Side-chain swaps in a minibinder against an LpxI C-terminal domain-containing protein

The target is an LpxI C-terminal domain-containing protein from a Verrucomicrobiota bacterium.

Target sequence: MLLPATTFLEDLLAGKGLIAGPKPSRREKSDIDLGWDIAQKIAALDIGQTLIVKNGAVLAIEGFDGTNETIRRGGALGRSGTVMIKVAKPNQDMRFDVPVIGPETISVAVEAKIRVIALEADRTLLLEKADVIRAAQTAGISVIGH

Starting binder sequence: RVRELSEEEVRRRYGVDPKELARLAMENAIHMKQIDRTRKGNVWWLVVAPNGEVFIFKIDKEGNVRVFLME

Predicted complex (target, then binder):
Amino acid sequence: MLLPATTFLEDLLAGKGLIAGPKPSRREKSDIDLGWDIAQKIAALDIGQTLIVKNGAVLAIEGFDGTNETIRRGGALGRSGTVMIKVAKPNQDMRFDVPVIGPETISVAVEAKIRVIALEADRTLLLEKADVIRAAQTAGISVIGH
Amino acid sequence: RVRELSEEEVRRRYGVDPKELARLAMENAIHMKQIDRTRKGNVWWLVVAPNGEVFIFKIDKEGNVRVFLME
Repeated sequence: MLLPATTFLEDLLAGKGLIAGPKPSRREKSDIDLGWDIAQKIAALDIGQTLIVKNGAVLAIEGFDGTNETIRRGGALGRSGTVMIKVAKPNQDMRFDVPVIGPETISVAVEAKIRVIALEADRTLLLEKADVIRAAQTAGISVIGH
Repeated sequence: RVRELSEEEVRRRYGVDPKELARLAMENAIHMKQIDRTRKGNVWWLVVAPNGEVFIFKIDKEGNVRVFLME
């Protein structure tokens, strides 16, 4: 008899590596690396934690308007094939604040034709994780813990 | 890790059910923050309890509670 405990229970953290969808292309991996450095600096300044990149160019930076509006702005400018990056702050204490991705985030990403979502591994929560993974998979969106 | 605790584990570890744990932790929280509210009516809370444990609570529209512990 299998007792239900840990085999049926969730861990909310985004793990390292491919979480959902196809593997990023070489160009998309390059955009992740560039955007990561920029995103961390912007987060350290308390400006925002989300960045949209395509072909080495920053298309949108999260400010007051939050993650979803940043996705919309960057997606509109890039039209397709864009890379979304969301990081934790360098000094972020997870006990008091934590970056999250939920089903609405994926819905907005689908509408904006985002291709890749790169998240900080072990420091980002996937709320409604199964729904998030399923939606990303269905839409062909890569979700990566970086 | 932010792993889910089953109702049985919550009762064994804390002596109360998930609803009561959420109520006590939130009433006595050192820090608490609503981290999401979904279209399905689920509300997600980050709660630092007085003993330093950090919980994530998922509360659905019927008031059912799932408990996650940050380790």

All structures and changes in binding described here are computed predictions, and none has been checked by experiment.

The first mutant makes the swaps E4R/H31L/D36M/F68D in the starting binder, the initial baseline. Binder E4 pairs its backbone with target E10, H31 hydrogen-bonds to the backbone of target F96, and D36 and F68 lie against target L127 and L12, respectively. Once these swaps are in the sequence, predicted affinity is far lower. No reliable complex emerges. A charge beside target L12 is a plausible cause, though the four effects cannot be separated.

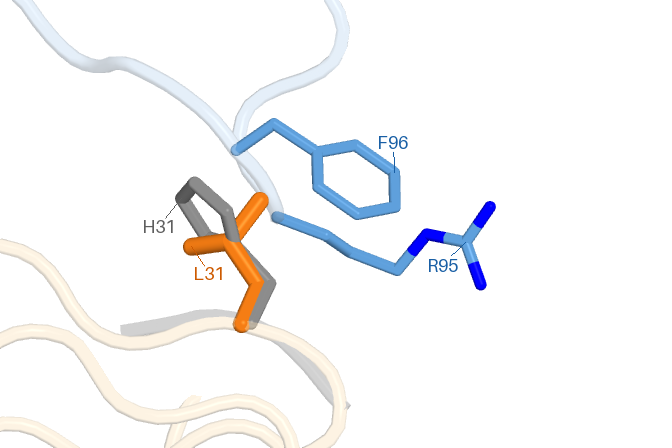
H31L overlaid on the baseline pose near target R95 and F96, with the old side chain gray, the new one orange and target residues blue. In every panel, a dashed line is a polar contact in that particular model; the description keeps to bonds found in a majority of the models.

In D17S/D36F, binder D17 is a loop residue with no lasting target contact, while D36, on strand 2, touches target L127. With this pair, modelled binding rises, and the mutant becomes the baseline. F36 keeps target L127 and also reaches G102 and P103, although binder E4 loses a hydrogen bond to the backbone of target E10. This nonpolar patch probably prefers a hydrophobic group to a carboxylate, but D17S may also contribute.

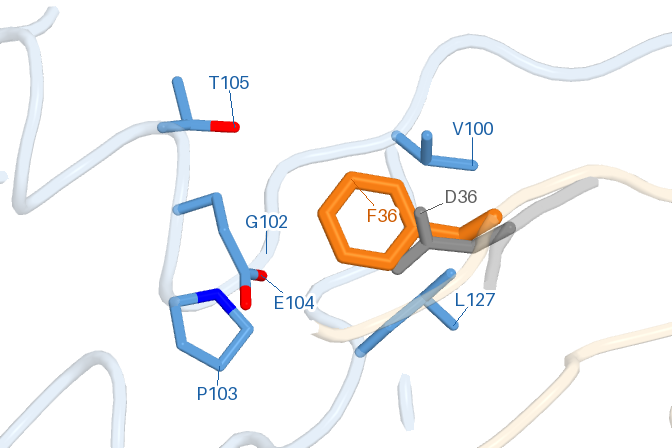
D36F among target G102, P103 and L127.

V2R/H31N/I56Y/F68V changes three binder residues around target L12, namely V2, I56 and F68, along with H31 beside target F96. What these swaps produce is far weaker predicted binding. The binder cannot be placed with confidence, perhaps because adding a charge and redistributing bulk disrupts the hydrophobic cluster around that leucine.

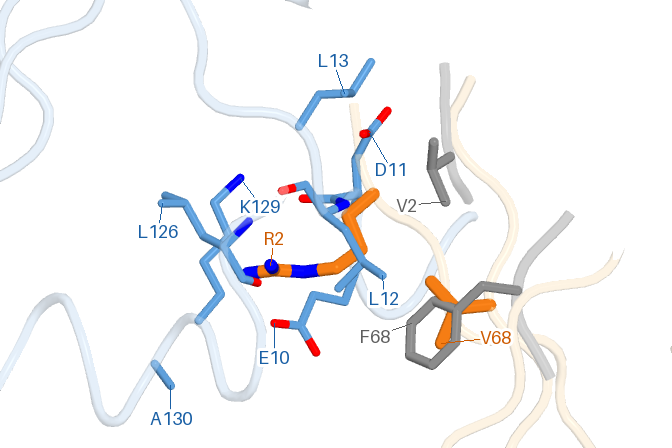
V2R and F68V overlaid on the baseline pose near target D11, L12 and L13.

R3Q/H31A/K58I/F68P removes the salt bridge from binder K58 to target E128. Binder R3 only grazes target E10 and D11, while H31 and F68 meet target F96 and L12. The mutant is predicted to be a much worse binder than the baseline. Its position on the target is uncertain; besides the lost charge pair, proline may distort strand 5, since it lacks a backbone hydrogen-bond donor.

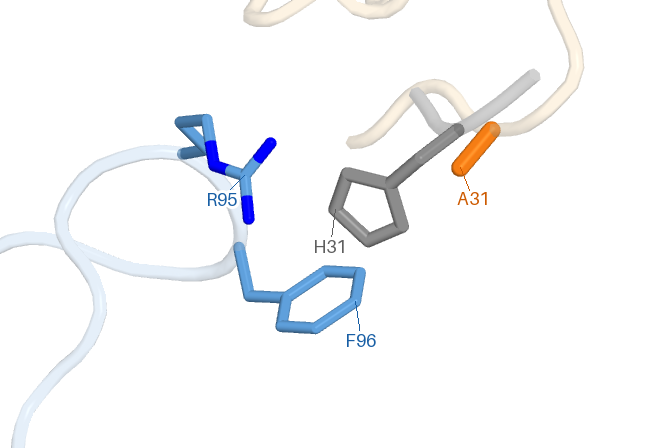
H31A overlaid on the baseline pose beside target R95 and F96.

R39F/V54L alters binder R39, a loop residue that touches target E104 and makes a backbone hydrogen bond with it, and V54, which rests on target R95. Compared with the baseline, the pair produces looser computed binding. Both new residues keep those contacts, so the contacts do not explain the decline. Losing a positive charge near the glutamate is one possibility.

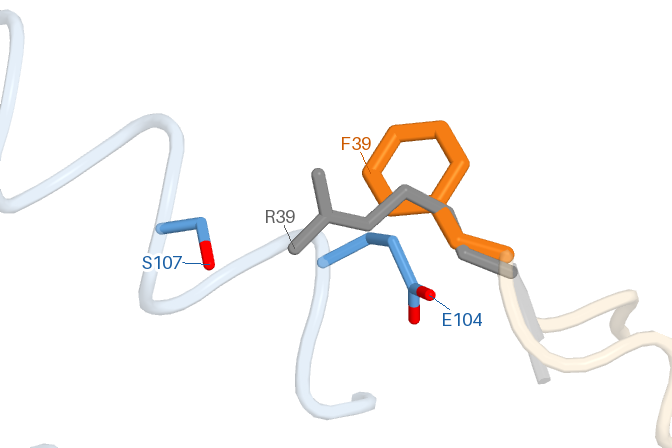
R39F beside target E104 and S107.

V2H/W44N replaces two well-connected binder residues. V2 makes backbone hydrogen bonds with target D11 and L12 and nestles among L12, L13 and L125; W44 covers target L12 and L127 and hydrogen-bonds to E128. Predicted binding worsens sharply. No dependable pose is found, and both polar replacements probably make poor partners for the target's leucines.

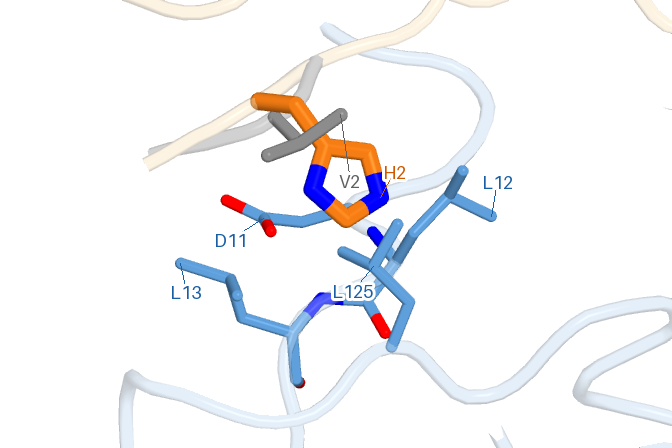
V2H overlaid on the baseline pose among target L12, L13 and L125.

In R1Q/R3E/R39Y/L46I, binder R1 and R3 brush the target around D11, R39 meets target E104, and L46 lies against target F96. Once the swaps are made, expected affinity is lower. E3 now sits against the like-charged target D11, and I46 contacts target R95 instead of F96, while Q1 and Y39 keep the old contacts. Repulsion, shifted packing and the removal of three positive charges could each contribute.

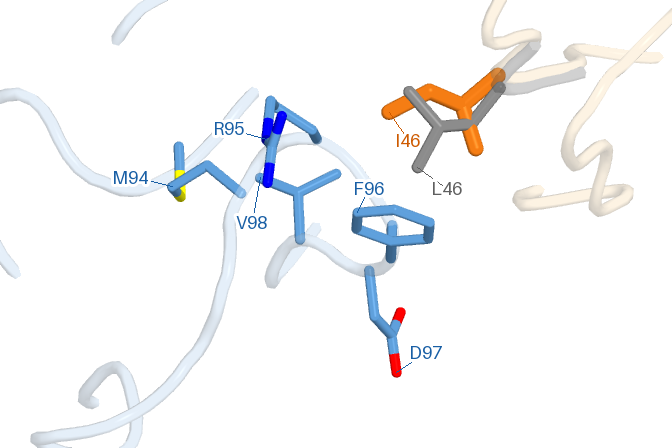
L46I near target R95, F96 and D97.

E4L/K33R/I35T/R37Y falls mostly on binder strand 2, where K33 forms a salt bridge with target D97, I35 fits against target V100 and L127, and R37 skims target E104. On strand 1, E4 meets target L9 and E10. With these swaps, modelled binding drops steeply. R33 preserves the bridge and L4 the backbone pairing, but T35 hardly reaches its partners and Y37 has none. Binder F36 also loses target P103, and R39 loses target E104. The smaller, polar threonine may loosen this whole stretch.

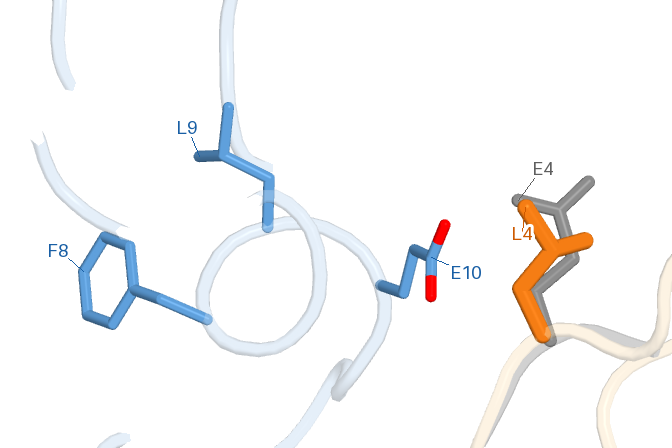
E4L alongside target F8, L9 and E10.

R1N/K33E/I35V/R66A changes two salt bridges, binder K33 to target D97 and binder R66 to target E10, plus the peripheral R1 and the I35 contact with target V100 and L127. What results is much weaker predicted binding. E33 faces a like charge, A66 makes no lasting contact, and V35 only skims the surface. Binder H31 and L46 each lose an interaction with target F96, and I56 loses target L125. Poorer charge matching and thinner packing probably act together.

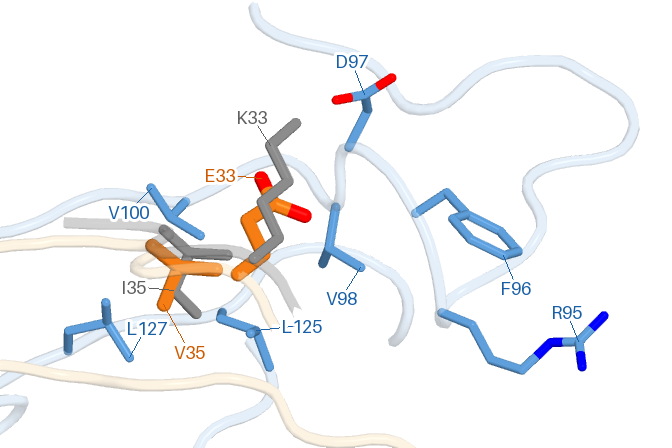
I35V and K33E near target D97, V100 and L127.

R39W/L46E replaces the binder arginine next to target E104 and the strand 3 leucine on target F96. This mutant is computed to be a far worse binder than the baseline. It has no well-defined bound position. Burying a carboxylate against the aromatic ring is likely costly, although the tryptophan may share the blame.

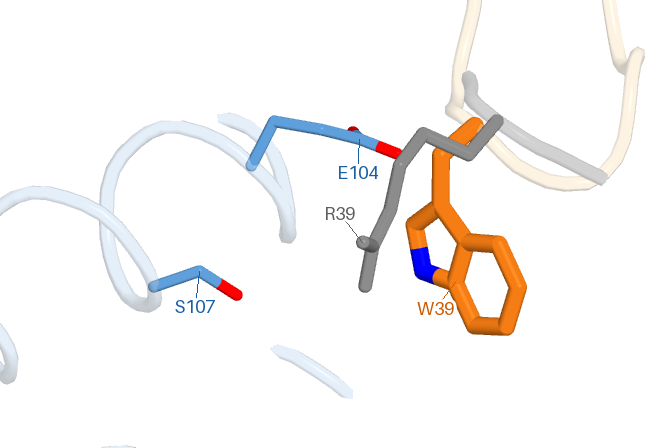
R39W overlaid on the baseline pose near target E104 and S107.

E4D/K33A/F36H/K58A shortens binder E4 beside target E10, removes the lysines paired with target D97 and E128, and changes the ring lying on target G102, P103 and L127. Relative to the baseline, it produces much looser predicted binding. The new contacts cannot be trusted, but giving up two salt bridges at once is a reasonable explanation.

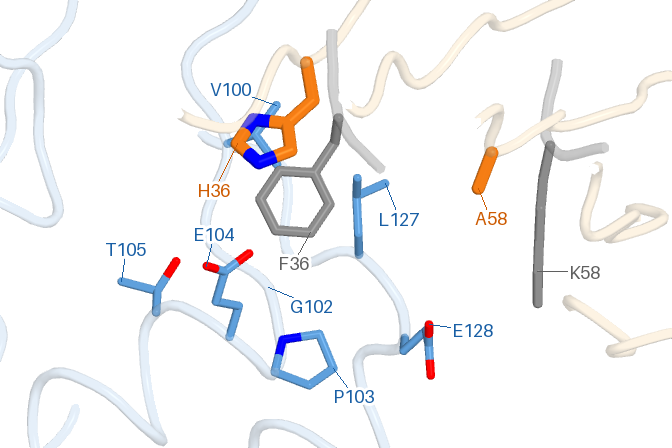
F36H and K58A with target P103, L127 and E128.

K33Q/F36H/R37K/T38M is confined to binder strand 2. K33 pairs with target D97, F36 covers the patch around target P103, R37 lightly touches target E104, and T38 leans on target E128. Modelled binding worsens greatly, leaving no convincing complex. Glutamine cannot supply the lysine's charge, and histidine may be too polar for the patch.

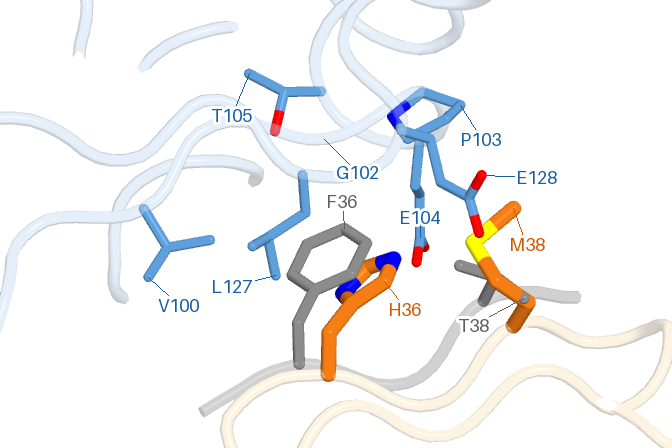
F36H and T38M with target P103, E104, L127 and E128.

L5F/K33F puts aromatic rings at binder L5, which just reaches target L9, and at K33, the partner of target D97. Once both are present, predicted affinity is far lower. The binding mode is unresolved. Loss of the salt bridge is a likely factor, though either ring could also crowd its surroundings.

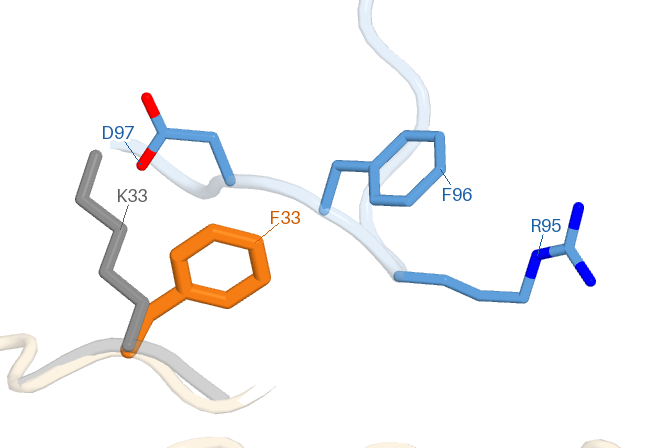
K33F overlaid on the baseline pose near target R95, F96 and D97.

V2A/I56N/R66Q/F68N changes binder V2, I56 and F68, all touching target L12, and R66, which pairs with target E10. With this set, computed binding drops a long way. No clear placement remains, presumably because smaller or polar side chains strip hydrophobic cover from the leucine while the neighbouring charge pair disappears.

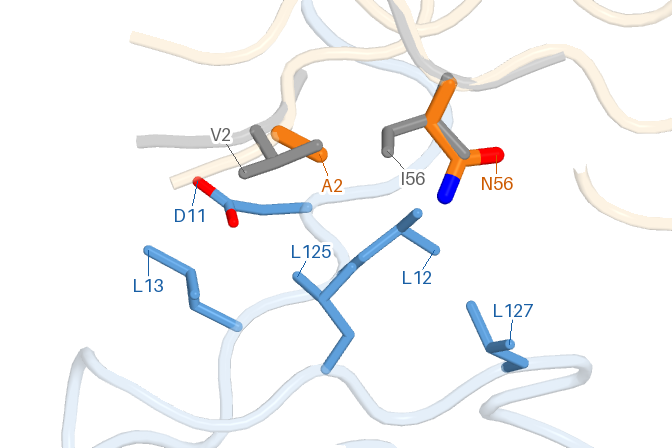
V2A and I56N overlaid on the baseline pose near target L12, L13 and L125.

In L5M/M32A/R39K/I56V, binder L5 grazes target L9, M32 has no regular target partner, R39 meets target E104, and I56 spans target L12 and L125. What the combination produces is tighter predicted binding, and it becomes the baseline. M5, A32 and K39 behave much like their predecessors. V56 keeps only target L12, while binder L46 gains target R95 and D97. Conserving charge at 39 and hydrophobicity at 56 may let the sheet settle more favorably, but no single swap can be credited.

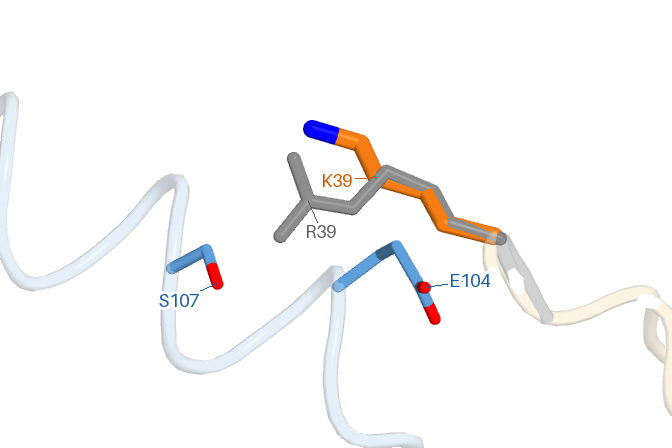
R39K beside target E104 and S107.

L21N/A25V/F36L/G52D changes one interface residue, binder F36, which in this baseline touches target G102, P103, E104 and L127. Binder L21 and A25 in helix 2 and G52 in strand 4 lack persistent target contacts. The mutant is predicted to be a better binder than the baseline, and all four swaps are carried forward. L36 touches only target L127, and binder N42 gains packing against target E128. Meanwhile K39 loses target E104, and H31 its hydrogen bond to target F96. These contacts do not account for the gain, which might partly arise within the binder's own fold.

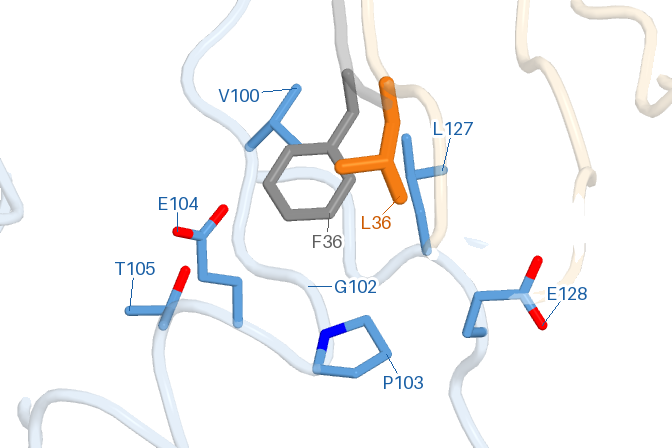
F36L among target G102, P103, L127 and E128.

H31V/K33V/E62N/F68Y alters binder H31, K33 and F68, which meet target F96, D97 and L12 respectively, and the loop residue E62, which has no stable target contact. Against the baseline, it produces far looser modelled binding. No trustworthy pose results. The missing salt bridge may again matter, as may a hydroxyl brought near the leucine.

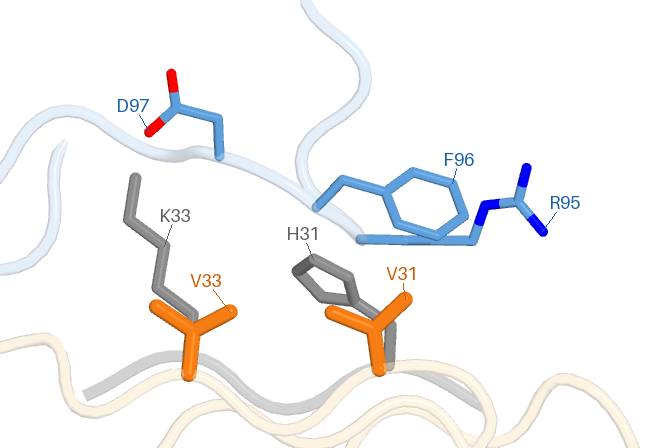
H31V and K33V overlaid on the baseline pose near target R95, F96 and D97.

The best design overall carries L5M/D17S/L21N/A25V/M32A/D36L/R39K/G52D/I56V. It is predicted to bind far better than the starting binder, and its interface is modelled with confidence.

Final binder sequence: RVREMSEEEVRRRYGVSPKENARLVMENAIHAKQILRTKKGNVWWLVVAPNDEVFVFKIDKEGNVRVFLME

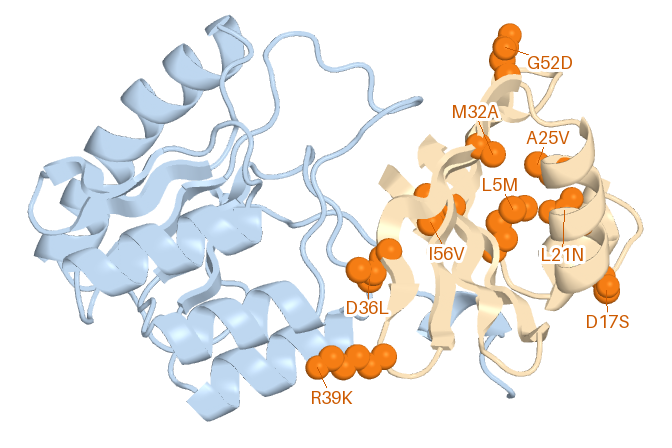
The whole final complex, with the target pale blue, the binder pale orange and side chains that differ from the start as orange spheres.

The predictions favor a binder whose first strand pairs with the backbone of target E10 and L12, through positions 4 and 2, and whose sheet presents a hydrophobic face. Binder V2, W44, V56 and F68 surround target L12; I35 meets target V100 and L127; and H31, L46 and V48 cover target F96. Position 36, beside target L127, appears to suit a nonpolar side chain, with phenylalanine and leucine both occurring in improved designs. Around this face, the predictions favor positive residues opposite the target's acids: binder K33 with target D97, K40 with D131, K58 with E128 and R66 with E10.

They disfavor mutants that put charged or small polar residues into the hydrophobic face, shrink I35, remove the charges at 33, 58 or 66, or place an aromatic residue at 39. Because every mutant combines several swaps, these preferences are better supported as a pattern than as rules for any one position.